User: How can a nanobody grip a surface that mixes acidic and basic side chains with nonpolar patches and exposed backbone? The target is a bacterial SDR family NAD(P)-dependent oxidoreductase.

Target sequence: MNTSSTMNKPLAGKKALVTGGARGIGAAIVKRLAEDGASVAFTYVSAQSKAEELVQEVKSAGGHALAIRADSADAGAVKGAVEEAIQAFGGIDILVNNAGIAGLKPYDQYTLEEFRSNGGG

Starting nanobody: QVQLQESGGGLVQPGGSLRLSCAASGSISSRSRYGWYRQDPGKGRELVALIYVSGYLEYAGSVKGRFTISRDNAKNTVYLEMSSLKPEDTAVYYCNALYVSIGSPPQDFWGQGTQVTVSS

Advisor: It has to cover the nonpolar patches while offering partners to polar groups that lose their water. Every structure and binding outcome here is computed, not measured. Numbering is sequential along each chain, with no antibody scheme.

User: With the starting design as the current lead, what do Y52F and P106I do?

Advisor: This mutant is far inferior by the score. In the lead, CDR2's Tyr52 rests on target Gly80 and Glu84, and CDR3's Pro106 on target Tyr44 and Ala67. With a hydroxyl and a rigid ring removed together, no reliable pose emerges.

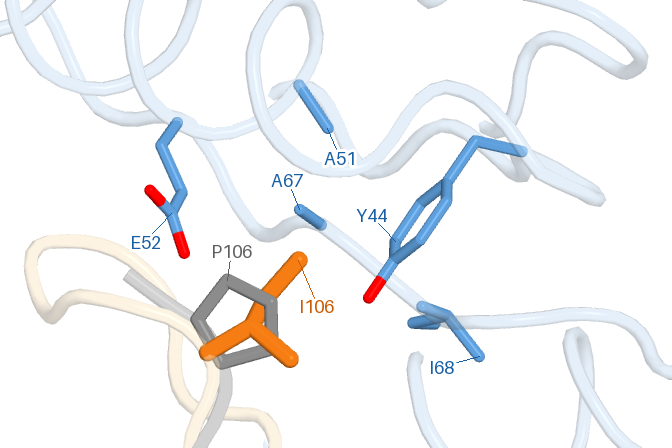
P106I is overlaid on the lead's pose, with the old side chain gray, the new orange, and target Tyr44, Glu52 and Ala67 blue. Each close-up shows one of several predicted models, with close polar atoms joined by dashes; some don't hold up in repeat predictions, and the text doesn't count them.

User: What about S54Q with E58D, both in CDR2?

Advisor: The pair is far inferior by the score, and its placement is uncertain. Glutamine may be too long to reproduce Ser54's hydrogen bond with target Glu83, while aspartate retains the negative charge that Glu58 holds near target Asp74.

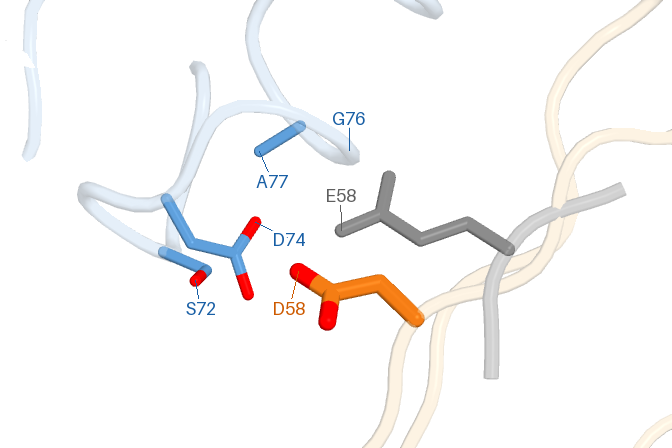
E58D is shown with target Ser72, Asp74, Gly76 and Ala77.

User: And P105I alone?

Advisor: By the score it is far inferior. Pro105 lies against target Glu52, whereas the mutant has no dependable pose. Proline restricts the backbone, so it may hold CDR3 in a shape that fits.

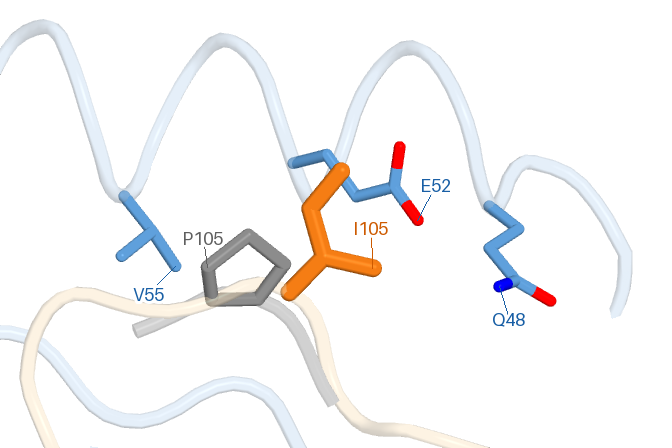
P105I is overlaid on the lead's pose beside target Gln48, Glu52 and Val55.

User: How do E58M and G103K fare?

Advisor: They are far inferior by the score, with no trustworthy pose. Methionine removes the charge near target Asp74, but lysine adds bulk and charge where Gly103 forms a backbone hydrogen bond with target Ala65. Either mutation could be responsible.

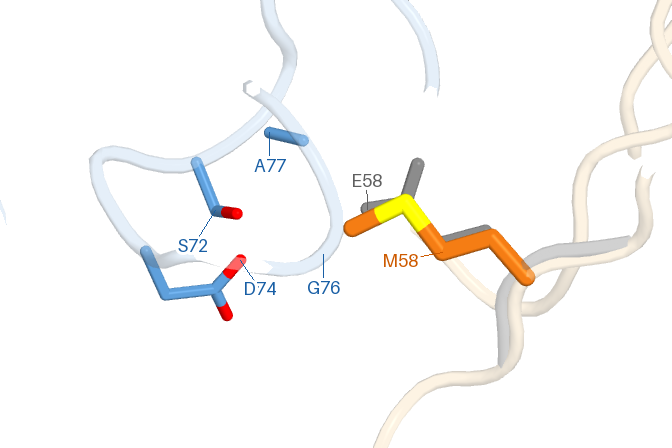
E58M is overlaid on the lead's pose near target Asp74 and Ala77.

User: What happens with G103N and S104Y in CDR3?

Advisor: This mutant is superior by the score and becomes the current lead. Asn103 keeps the backbone bond to target Ala65, while its amide bonds to the backbone of target Gly63 and Ala65. It also leans on target Lys59. Ser104 only grazes target Val55, and Tyr104 grazes both Val55 and Lys59. Asparagine seems the likelier contributor, though the pair does not isolate it.

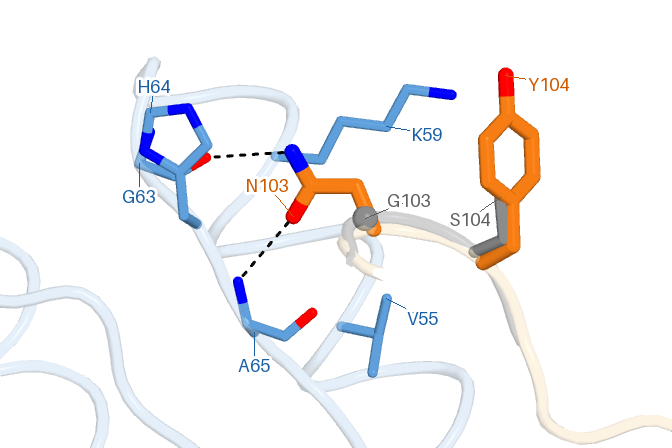
G103N and S104Y appear with target Val55, Lys59, Gly63 and Ala65.

User: And Y52F with N103G?

Advisor: That is far inferior by the score. Gly103 retains only the backbone bond to target Ala65, and Phe52 keeps target Gly80 but loses Glu84. Ser54 also stops packing against target Glu83, and Ile102 against target Ala88. Both deleted polar groups may matter.

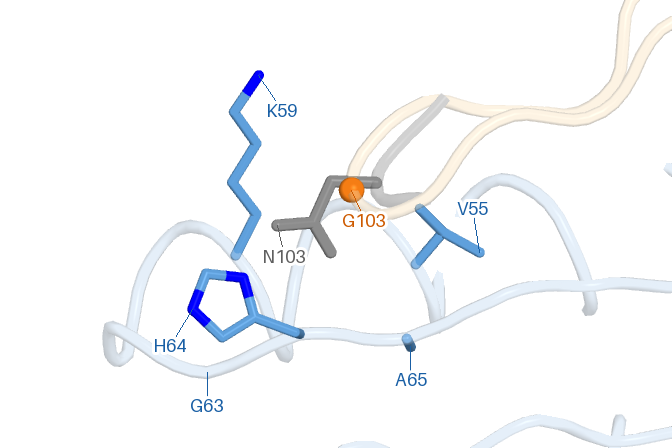
N103G is shown with target Lys59, Gly63 and Ala65.

User: What of L98R with P105I?

Advisor: The score rates it far inferior, and no pose is reliable. CDR3's Leu98 brushes target Arg69, so arginine could bring repulsion, but losing Pro105 may be enough by itself.

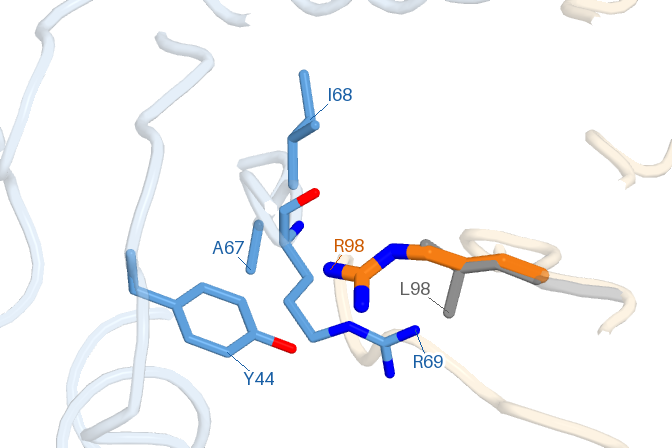
L98R is overlaid on the lead's pose near target Tyr44 and Arg69.

User: Suppose S54N accompanies P105I?

Advisor: The result is far inferior by the score. It replaces the binder residues touching target Glu83 and Glu52, and the complex is too uncertain to show new contacts.

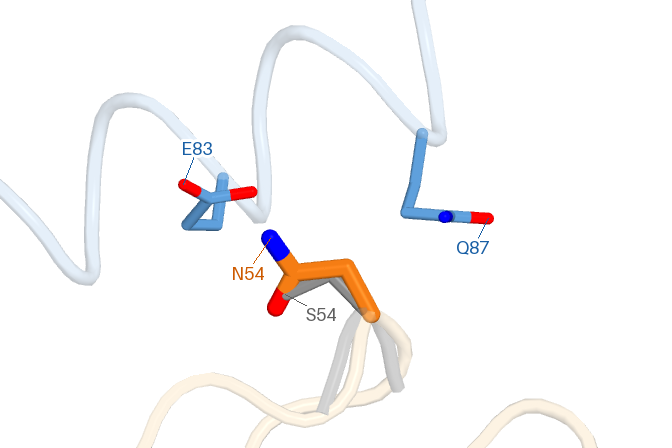
S54N is overlaid on the lead's pose beside target Glu83 and Gln87.

User: And R31I with P105I?

Advisor: This too is far inferior by the score, without a settled pose. Arg31 in CDR1 has no steady target contact, so suspicion falls mainly on the lost proline beside target Glu52.

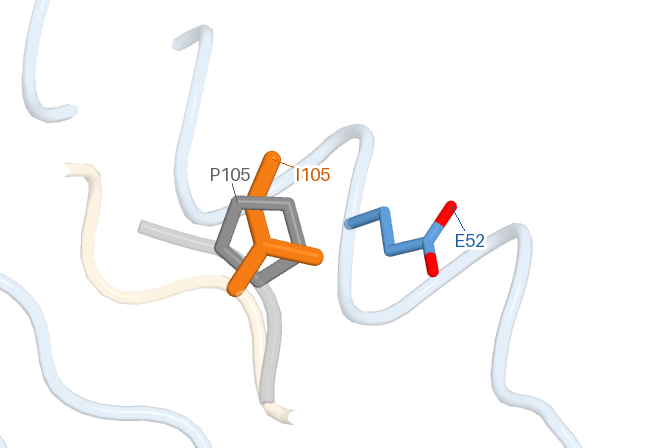
P105I is overlaid on the lead's pose next to target Glu52.

User: What do E58S and L98Q give?

Advisor: They give a mutant far inferior by the score. Ser58 hydrogen-bonds to target Asp74 in place of Glu58's bond to target Ser72, and Gln98 bonds to target Tyr44. CDR2 gains other contacts too. However, target Asp71 loses its salt bridge with CDR1's Arg33 and its hydrogen bond and packing with framework Tyr37, which may outweigh the gains.

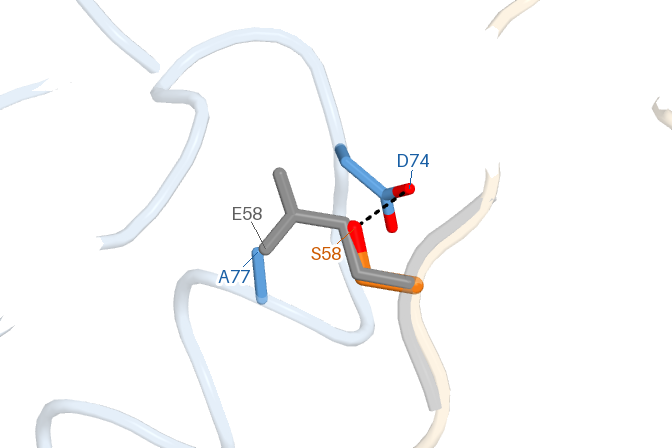
E58S appears with target Asp74 and Ala77, with the old binder overlaid on the new pose.

User: How does S54N do by itself?

Advisor: It is far inferior by the score and cannot be placed with confidence. Ser54 both bonds to and packs against target Glu83, and the larger amide probably cannot match that close fit.

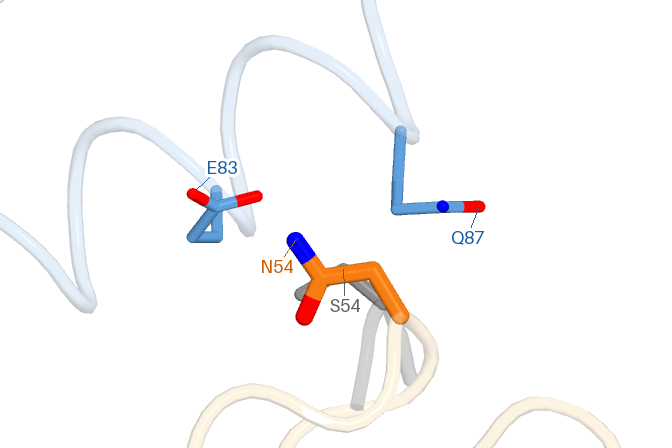
S54N is overlaid on the lead's pose with target Glu83 and Gln87.

User: What about D108E in CDR3?

Advisor: By the score, it is far inferior. Either acid forms a salt bridge with target Arg69, and the only loss is Glu58's hydrogen bond to target Ser72. The contacts do not explain so large a drop.

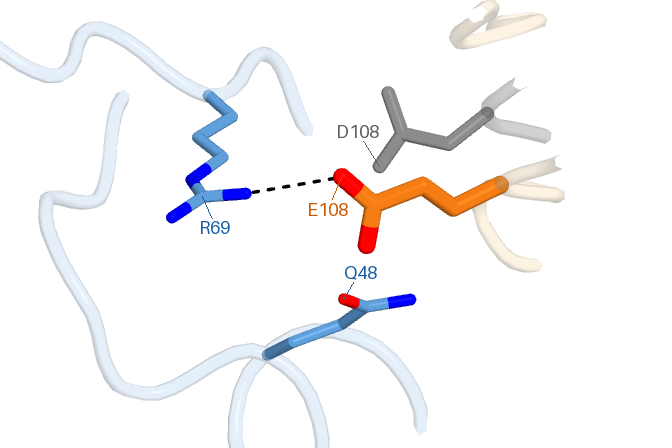
D108E is shown with target Gln48 and Arg69.

User: And E58Q with S101D?

Advisor: Together they are far inferior by the score, leaving no credible pose. Glutamine removes the charge near target Asp74, while aspartate adds one where CDR3's Ser101 skims target Ala65 and Leu66. A charge beside that nonpolar patch could be costly, but the effects are not separated.

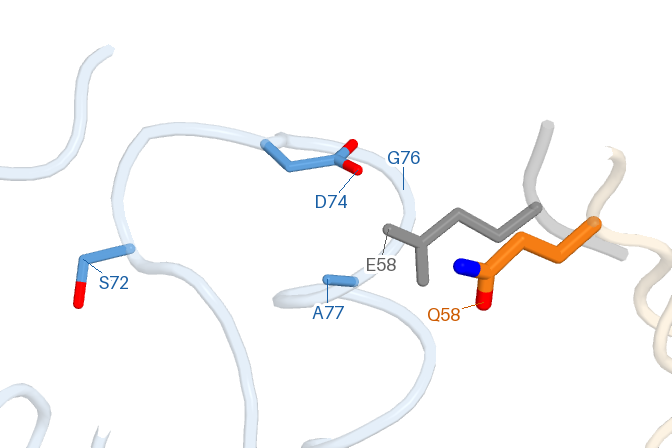
E58Q appears with target Ser72, Asp74 and Ala77.

User: What follows from L98I and P105N?

Advisor: This mutant is far inferior by the score, and its pose shifts. Ile98 loses leucine's light touch on target Arg69, and Asn105 trades proline's packing on target Glu52 for a faint contact with target Lys59. CDR2 gains contacts, but Arg33 and Tyr37 let go of target Asp71.

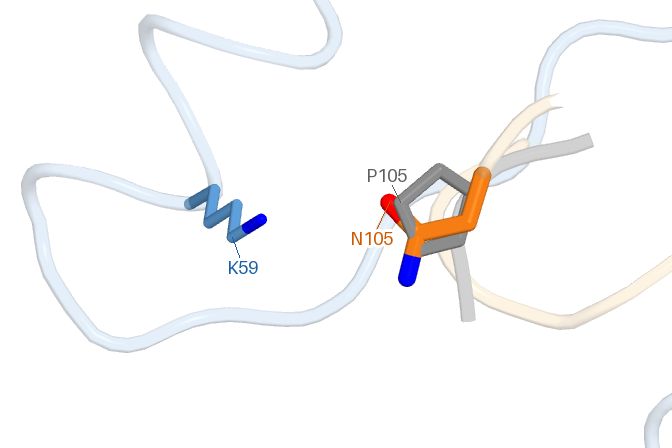
P105N appears with target Lys59, with the old binder overlaid on the new pose.

User: How about Y104N?

Advisor: It is superior by the score and becomes the current lead. Tyr104 only grazes target Val55 and Lys59, and Asn104 grazes just Val55. The ring seems dispensable, though the contacts do not explain the gain.

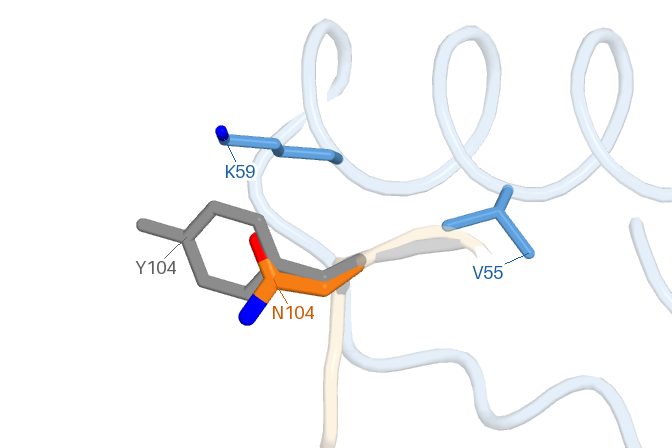
Y104N is shown with target Val55 and Lys59.

User: And Y34M with E58N?

Advisor: Superior by the score, this pair is carried forward as the current lead. Glu58 touches target Ala77 close to Asp74, whereas neutral Asn58 rests on target Gly76, plausibly easing repulsion. Arg33 gives up its salt bridge with target Asp71 and settles against target Glu84. Position 34 in CDR1 has no steady target contact either way but could act indirectly. Other neutral residues at 58 occur in inferior pairs, so charge removal cannot simply take the credit.

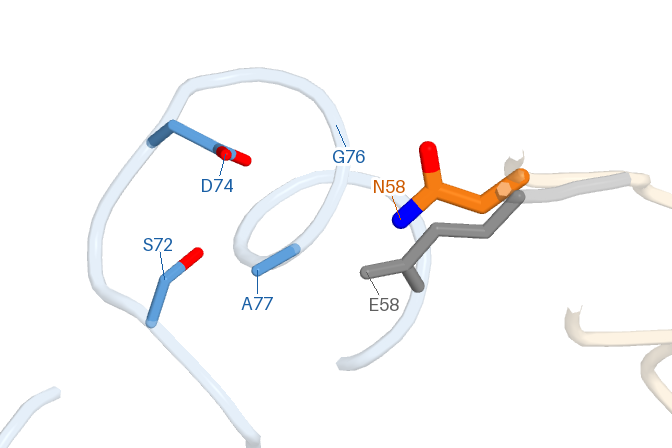
E58N appears with target Asp74, Gly76 and Ala77.

User: What do N96I and L98Q do in CDR3?

Advisor: They are far inferior by the score. Isoleucine cannot make Asn96's hydrogen bond to target Arg69, and Gln98 only brushes that arginine, which Leu98 packs against in this lead. Tyr37 also loses its bonds to target Arg69 and Asp71. New contacts from Pro106 to target Gln48 and Glu52 apparently do not compensate.

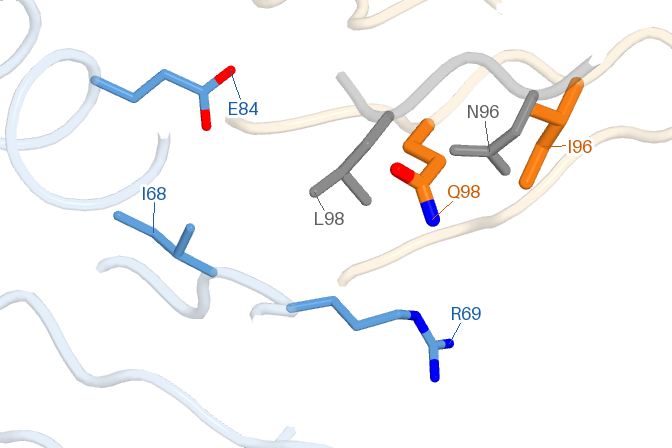
N96I and L98Q are shown with target Ile68, Arg69 and Glu84.

User: Which design is best overall?

Advisor: The lead carrying Y34M, E58N, G103N and S104N is best. It is far superior to the start by the score, and its interface is predicted with confidence.

Final nanobody: QVQLQESGGGLVQPGGSLRLSCAASGSISSRSRMGWYRQDPGKGRELVALIYVSGYLNYAGSVKGRFTISRDNAKNTVYLEMSSLKPEDTAVYYCNALYVSINNPPQDFWGQGTQVTVSS

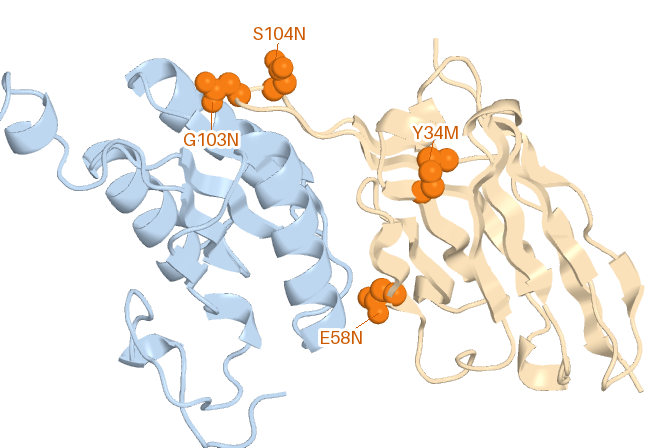
The final complex shows the target in pale blue and the binder in pale orange, with side chains that differ from the start as orange spheres.

User: So what does this target want from a binder?

Advisor: The predictions favor surrounding target Arg69 with an acid at binder position 108, hydrogen-bonding Asn96 and Tyr37, and nonpolar Leu98. Tyr37 and Leu47 also cover target Asp71. Along the helix bearing target Gly80, Glu83 and Glu84, they favor aromatic Tyr52 and Tyr56, small polar Ser54 and basic Arg33, with neutral Asn58 near its start.

In CDR3, the favored arrangement has Val100 on target Leu66, Ile102 against target His64, Ala88 and Phe89, and Asn103 bonding to exposed target backbone. Asparagine beats tyrosine at 104, and prolines follow at 105 and 106.

The clearest things to avoid are P105I, S54N and D108E, each of which sharply worsens predicted binding alone. Paired mutations also argue, less directly, against disturbing Asn96, Leu98 or Tyr37's hold on target Asp71.